Mutating a minibinder against very short patch repair endonuclease

The target was very short patch repair endonuclease from Pseudomonadota.

Target sequence: MSQIKGRNTKPEVALRKSLWAMGFRHRIKNKLPGKPDFVYPSFKTVVFVDGCFWHRCPEHYQPPRTRAEFWENKISGNVNRDRKNDRLLKEQGWLVIRVWEHEIKESLADCAERLVAILSDRKAKYSPANGL

Starting binder sequence: QRRLTRREIIELMLILRRRFRGAKSPRLRVVARIVARLIRYARRNPDPDDDEVFRVAFRAILRLFARFMREEERERRR

The predicted pose of the binder on its target:
């Protein structure tokens, strides 16, 4: 109940498949904080695909009509957990990328371009010997 | 206009790769590597259900290329 996020959603799959075709080969299975939707272990980068409802997207958040107090507490818990997990991952040296599901639905190509630029730059600059 | 076929995308990527042969710019070398990997992936994965994946990837590469070309031109002009 503490983590209500869609894994392997159609927008998420389309994004990571496009990146894979361009040479960025991901892993899905991981035990990292927050269980990122896909990861690039070789240059310590994680990607979360956030659903607009569960992560309080500024553009698309609509509070439920019934039991609003319950759902607001649950959504607030998700946002706080996201912040904690981001901090934990960053402290461990991971680059954290978050993409809204609506951004992918609006333009997969824009998301893919943005992530290719970020991933290419990270991969070029990342050195395990630079571990501090 | 109609959407590009897989074959047309591969042909355009081959043209793009030739234009980058011997490129010295680090940014253009990144594009060249991505184009080469996309060609290899497209040839190894002939499933027509993946055609949209290739169209998306091709569009993203073209946008990245256009951005890098503008950045290269801006740097040359100082």

Every structure and binding outcome here was predicted by computation, and none was measured.

The first candidate carried Val30Ser/Ala60Leu. Val30, on the binder's second helix, had grazed the target's Ser120, while Ala60, on the third helix, had sat against the target's Ala112 and Glu113. Incorporating the pair was predicted to reduce affinity sharply, so the starting design remained the incumbent, our best so far. The variant could not be placed reliably on the target. Leucine may have been too bulky where alanine had fitted, although the two mutations could not be judged separately.

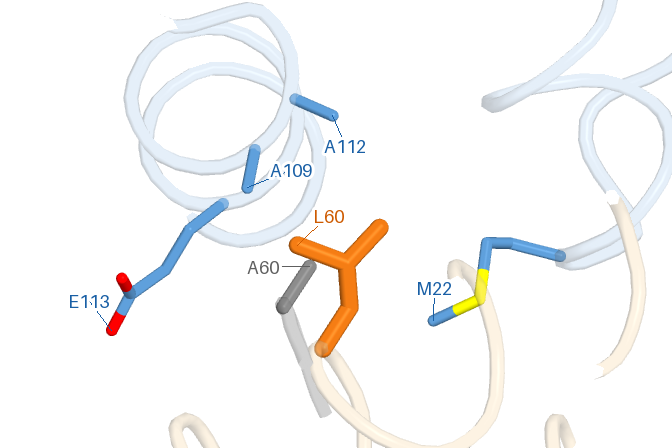
Ala60Leu is shown near target Met22, Ala109, Ala112 and Glu113, with the old side chain gray, the new one orange and the target's residues blue. In every panel, a dashed line is a polar contact in that particular model; some don't hold up in repeat predictions, and the text doesn't count them.

Next came Ala57Met, at a third-helix alanine that had rested on the target's Met22. Predicted engagement of the target waned greatly, and no dependable binding arrangement emerged. The likely reason was space: methionine is hydrophobic, but its long side chain needs room that the target's own methionine probably already filled.

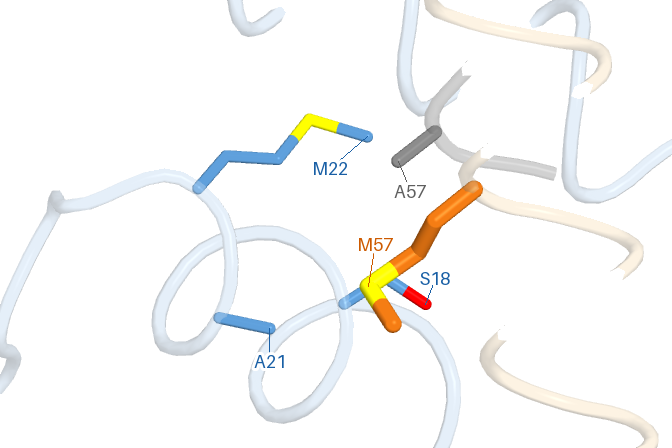
Ala57Met is shown with target Ser18, Ala21 and Met22.

The third candidate, Ala60Gly, removed the methyl group from the residue lying against the target's Ala112 and Glu113. With glycine there, the binder was expected to grip the target far worse, and its placement became uncertain. Because this mutation came alone, it suggested that even one methyl group mattered. Glycine could have left a gap in the packing, and its flexible backbone could have loosened the helix.

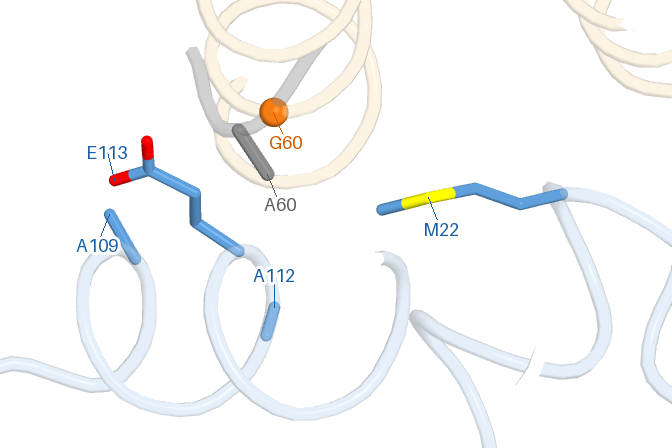
Ala60Gly appears beside target Met22, Ala109, Ala112 and Glu113.

Arg59Trp/Ala60Leu changed two neighbors on the third helix. Arg59 had only brushed the target's Ala109, next to the contact of Ala60 with the target's Ala112 and Glu113. Incorporating both lowered the predicted affinity steeply and left no trustworthy model of the complex. Both candidates containing Ala60Leu had now fared badly, which fitted crowding at that position, though tryptophan could have added trouble of its own.

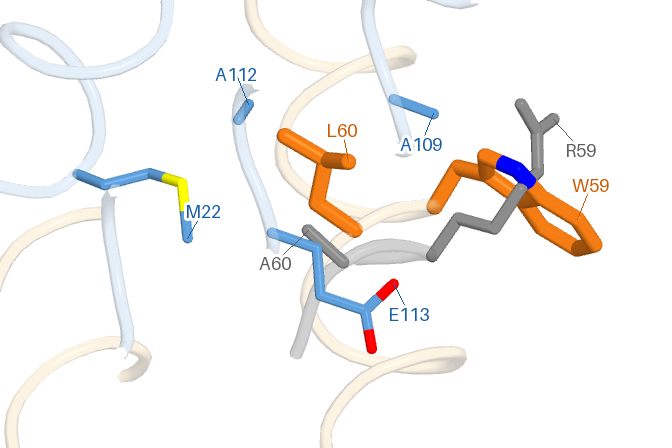
Arg59Trp/Ala60Leu is drawn with target Met22, Ala109, Ala112 and Glu113.

Farther along that helix came Leu64Lys/Arg67Gln. Leu64 had lightly touched the target's Glu113, Val116 and Ala117, and Arg67 had formed a salt bridge with that same glutamate. Modelled engagement by this variant fell a long way, and its contacts could not be read with confidence. Lysine brought a charge toward a partly nonpolar patch, while glutamine removed the charge needed for the bridge. Either could have been costly.

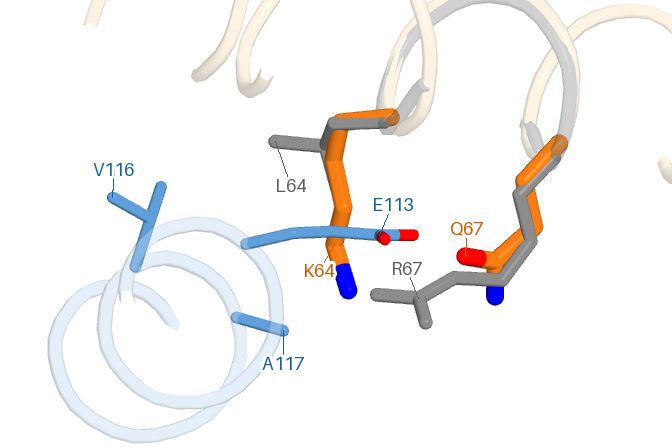
Leu64Lys/Arg67Gln is laid onto the incumbent's pose beside target Glu113, Val116 and Ala117.

The sixth candidate, Val30Ala/Arg67Leu, altered the valine that skimmed the target's Ser120 and the arginine paired with the target's Glu113. With these mutations, the binder's computed grip was worse, though the drop was smaller than the earlier ones. No clear docking position emerged. Leucine cannot form a salt bridge, which offered a plausible explanation, but the shorter side chain at position 30 may also have contributed.

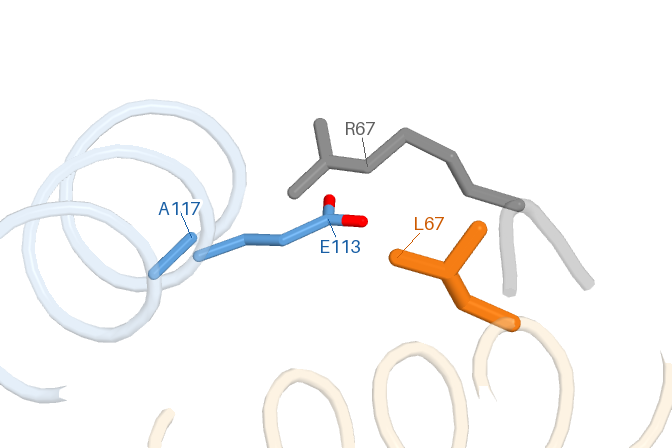
Arg67Leu is shown with target Glu113 and Ala117.

Then came Arg37Ile/Ala60Gly. Arg37, on the second helix, had lain against the target's Gly23 and hydrogen-bonded to its backbone, while sitting near the like charge of the target's Lys123. Ala60 had met the target's Ala112 and Glu113. Incorporating the pair was predicted to cut affinity severely, and the binder found no reliable seat. Isoleucine would have removed both the possible repulsion and any side-chain hydrogen bond, but Ala60Gly had been so damaging alone that little could be learned about position 37.

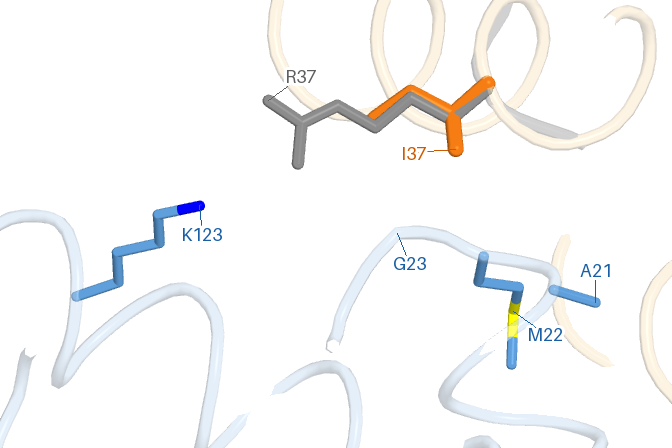
Arg37Ile is overlaid on the incumbent's pose near target Ala21, Met22, Gly23 and Lys123.

Val56Ile/Ala57Tyr enlarged two third-helix residues, which had contacted the target's Leu108 and Met22, respectively. Predicted engagement by this variant dropped heavily, with no convincing bound structure. Isoleucine added just one carbon, whereas tyrosine added a whole ring where methionine had already done poorly. That made tyrosine the likelier cause, although this pair could not establish it.

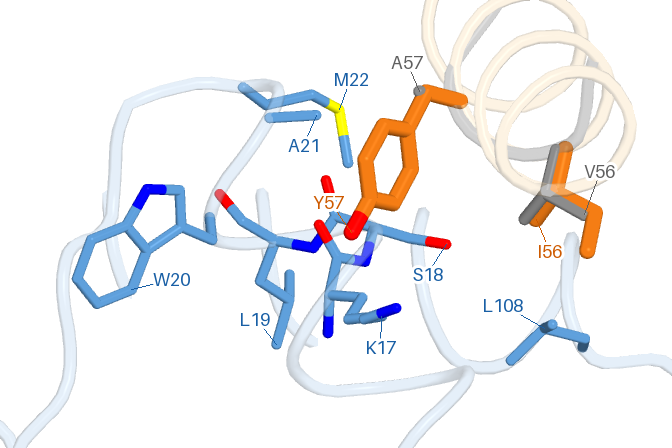
Val56Ile/Ala57Tyr is laid onto the incumbent's pose with target Lys17, Ser18, Leu19, Trp20, Ala21, Met22 and Leu108.

The ninth candidate was Leu38Glu, at a second-helix leucine that had leaned on the target's Ala21. With glutamate, the binder was predicted to hold the target far less well, and its position was unresolved. An alanine's methyl group offers a carboxylate nothing in exchange for the water it must shed, so the mutation probably traded a hydrophobic contact for a poorly satisfied charge.

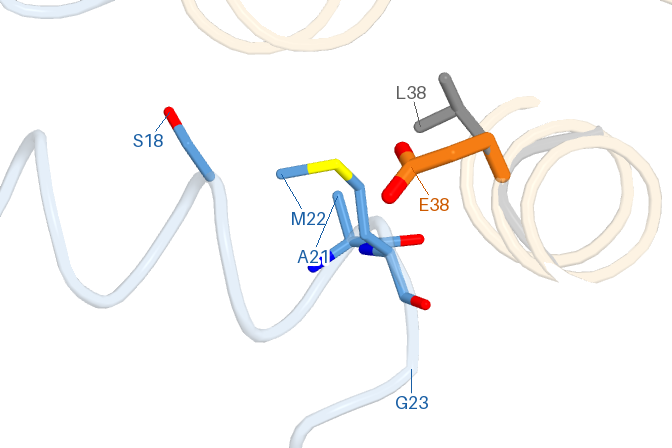
Leu38Glu is superimposed on the incumbent's pose beside target Ser18, Ala21, Met22 and Gly23.

Ile34Val/Arg67Leu followed. Ile34, on the second helix, had nestled against the target's Met22 and Phe24, and Arg67 had bridged to the target's Glu113. Incorporating these mutations reduced computed affinity greatly and left the interface undefined. The fall was larger than when Arg67Leu had accompanied Val30Ala. This hinted that trimming one carbon from Ile34 weakened its hydrophobic packing, though Ile34Val was not tested alone.

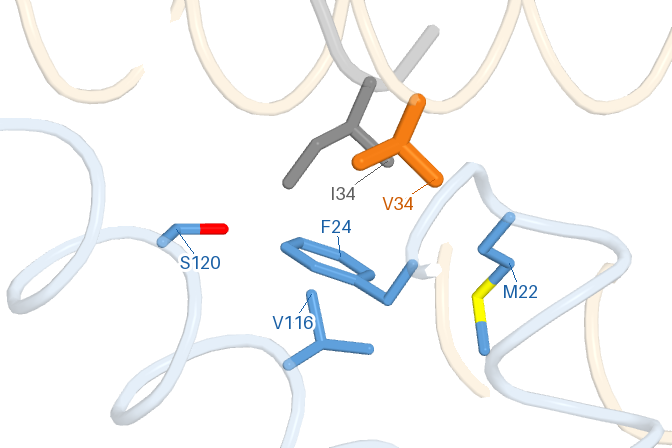
Ile34Val appears with target Met22, Phe24, Val116 and Ser120.

The next candidate carried Ala57Tyr by itself, again replacing the alanine against the target's Met22. Engagement waned drastically in the prediction, and no credible complex formed. Tyrosine was thus enough to do the damage without Val56Ile. Both a flexible chain and an aromatic ring had done badly here, suggesting that the binder's helix passed too close to the target to admit a large residue.

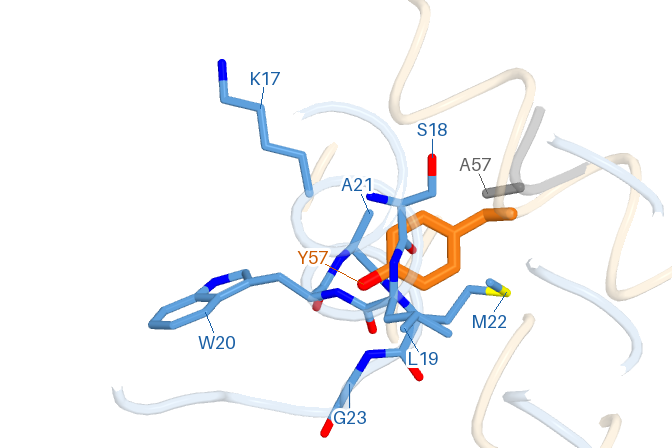
Ala57Tyr is laid onto the incumbent's pose alongside target residues Lys17 through Gly23.

The twelfth candidate, Val30Arg, changed the valine that had just reached the target's Ser120. With arginine, the binder was predicted to grip the target better, and this design became the incumbent. Arg30 still only grazed that serine. Elsewhere, the binder's Leu64 settled against the target's Glu113, while the binder's Asp50 lost its salt bridge to the target's Lys17. These contacts did not clearly explain the gain. Arginine generally suits a helix and an exposed edge better than valine does, which may have helped.

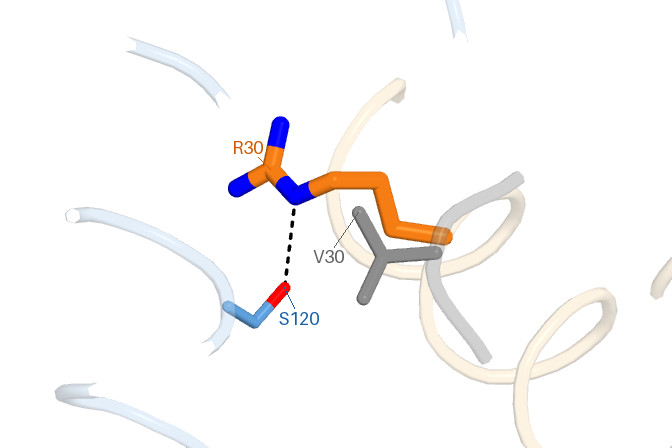
Val30Arg is shown with target Ser120.

On that background came Ile34Glu/Arg59Lys. Ile34 had covered the target's Met22 and Phe24, and in this incumbent Arg59 had rested on the target's Ala109. Incorporating the pair was expected to reduce affinity profoundly, and the variant had no dependable placement. Lysine preserved the charge at position 59, so suspicion fell mainly on the glutamate, which would have faced two hydrophobic side chains.

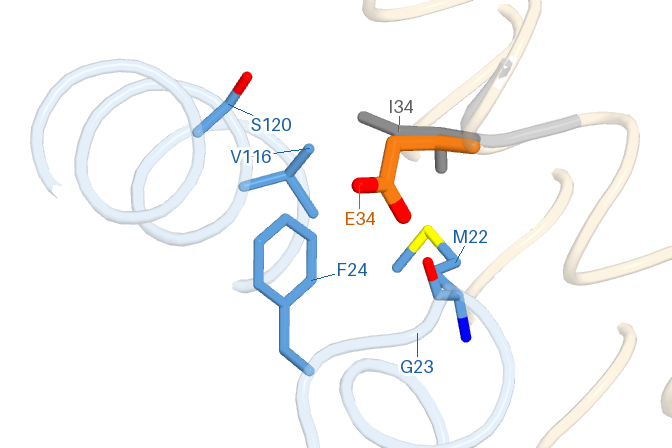
Ile34Glu is overlaid on the incumbent's pose with target Met22, Gly23, Phe24, Val116 and Ser120.

The fourteenth candidate was Tyr41Trp/Arg59Thr. Tyr41, on the second helix, had lain against the target's Trp20 and Ala21, and Arg59 against the target's Ala109. Predicted engagement intensified, and both mutations joined Val30Arg in the incumbent. Trp41 kept the contact with the target's Ala21 but not Trp20, Thr59 still met Ala109, and the binder's Val53 gained a backbone hydrogen bond to the target's Ser18. A small shift in seating may have improved the fit, but neither mutation could be credited alone.

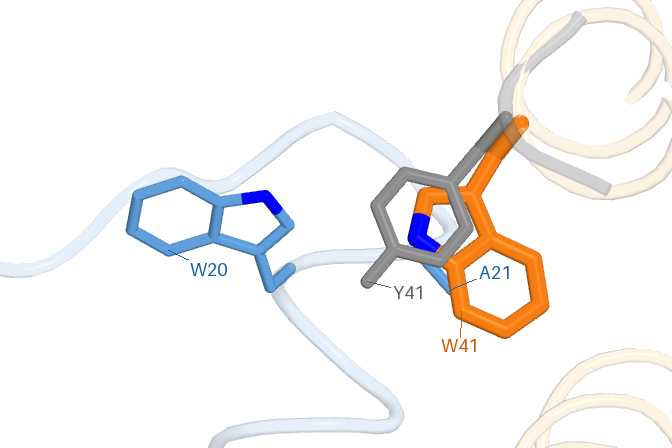
Tyr41Trp is drawn beside target Trp20 and Ala21.

Next was Arg30Ile/Glu72Asp. By now Arg30 had come to lie against the target's Ala124, while Glu72, on the third helix, had no lasting target contact. With these mutations, the binder's modelled grip was worse, and the incumbent stayed. Ile30 merely skimmed the target's Ser120. The binder's Val56, Ile61 and Leu64 also lost their respective contacts with the target's Ser18, Met22 and Glu113. Isoleucine, branched near the backbone like the original valine, probably lacked arginine's reach, although aspartate could also have weakened the third helix.

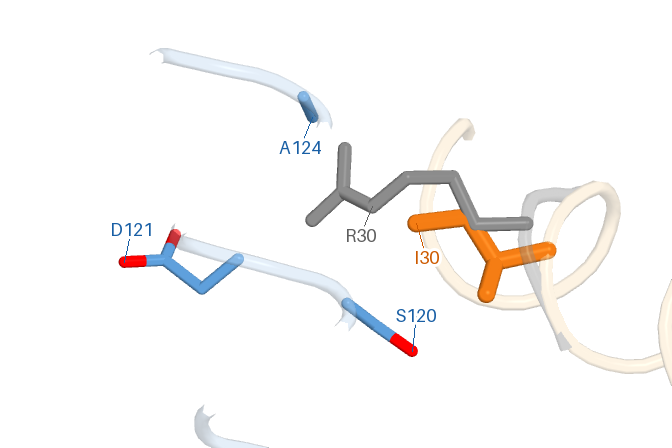
Arg30Ile appears near target Ser120, Asp121 and Ala124.

Val53Ala/Leu64Glu changed two well-separated sites on the third helix. Val53 had contacted the target's Lys17 and Ser18, with a backbone hydrogen bond to the serine, and Leu64 had pressed against the target's Glu113, Val116 and Ala117. Computed engagement by this variant fell sharply, and no reliable arrangement was found. Alanine offered less packing surface, while glutamate would have put a negative charge beside the target's Glu113 and its nonpolar neighbors. Both were plausible causes.

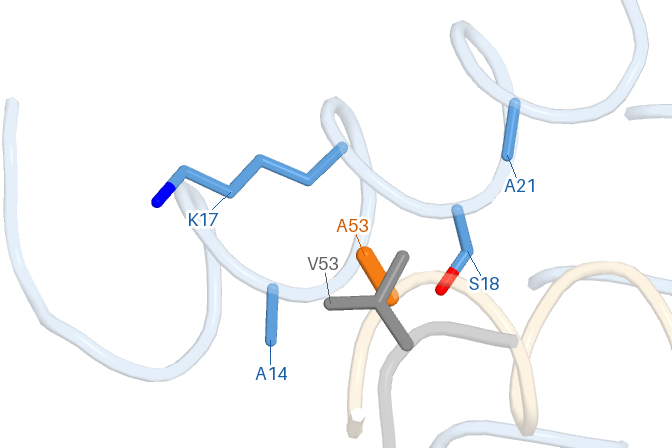
Val53Ala is laid onto the incumbent's pose with target Ala14, Lys17, Ser18 and Ala21.

The seventeenth candidate, Arg30Lys/Ala60Val, replaced the arginine on the target's Ala124 and the alanine on the target's Ala112 and Glu113. With this pair, the binder was predicted to grip far worse, and its contacts were uncertain. Lysine retained a long, positive side chain, making valine the stronger suspect. Every candidate that changed Ala60 had suffered, consistent with a snug site suited to alanine, though only glycine had been tested alone.

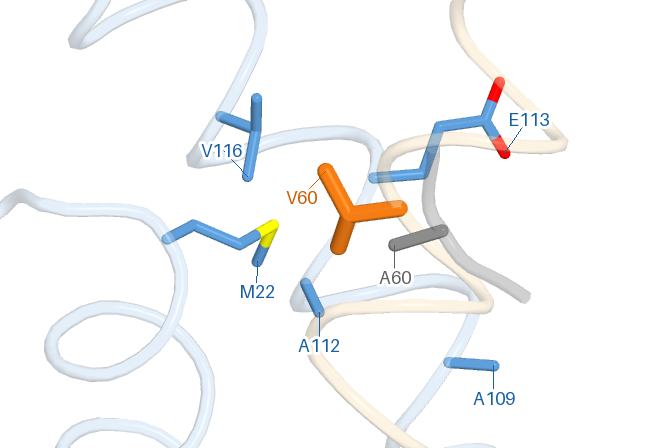
Ala60Val is superimposed on the incumbent's pose near target Met22, Ala109, Ala112, Glu113 and Val116.

Ile15Ala/Ala23Ser changed a residue in the binder's first helix and another in a binder loop, neither of which had touched the target consistently. Incorporating them was predicted to boost affinity, and this candidate became the incumbent. Neither new residue made a steady target contact, and the backbone hydrogen bond from the binder's Val53 to the target's Ser18 disappeared. The contacts therefore did not explain the gain, which might have come from how the binder's own helices settled together.

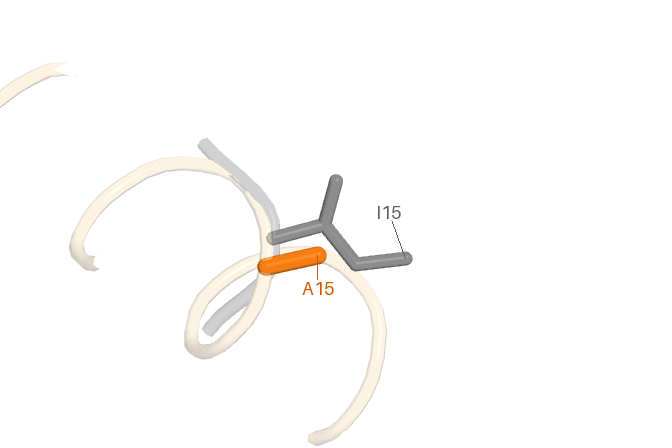
Ile15Ala is shown with no target residue close enough to be drawn.

That design was the best overall. It carried Ile15Ala/Ala23Ser/Val30Arg/Tyr41Trp/Arg59Thr, had a confidently modelled interface, and was predicted to bind far better than the starting design.

Final binder sequence: QRRLTRREIIELMLALRRRFRGSKSPRLRRVARIVARLIRWARRNPDPDDDEVFRVAFTAILRLFARFMREEERERRR

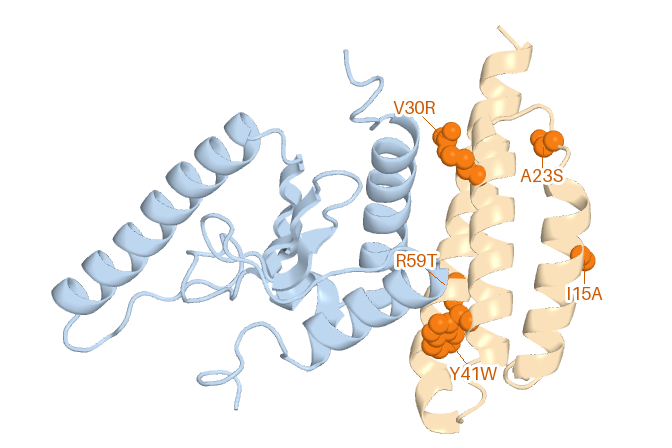
The whole final complex is shown with the target pale blue, the binder pale orange and the side chains that differ from the start as orange spheres.

Taken together, the predictions favored a binder that laid two helices over a largely hydrophobic patch around the target's Met22. The binder's Ile34, Ala57 and Ile61 met that methionine, with Ile34 also reaching the target's Phe24, while Leu38 and Trp41 covered the target's Ala21. The binder's Val53, Val56 and Leu64 extended the packing to the target's Lys17, Ser18, Leu108, Val116 and Ala117. Alanine was favored at binder positions 57 and 60, where space appeared tight.

Around that center, the best model kept positive side chains at binder positions 63 and 67, paired with the target's Asp110 and Glu113. It also kept Arg37 against the target's Met22 and Gly23. The predictions favored arginine at binder position 30, and tryptophan at 41 together with threonine at 59. They argued most directly against bulk at 57, glycine at 60 and a negative charge at 38. Less directly, through paired mutations, they discouraged larger residues at 60, shorter ones at 34 and 53, charges at 34 and 64, and giving up the salt bridge at 67.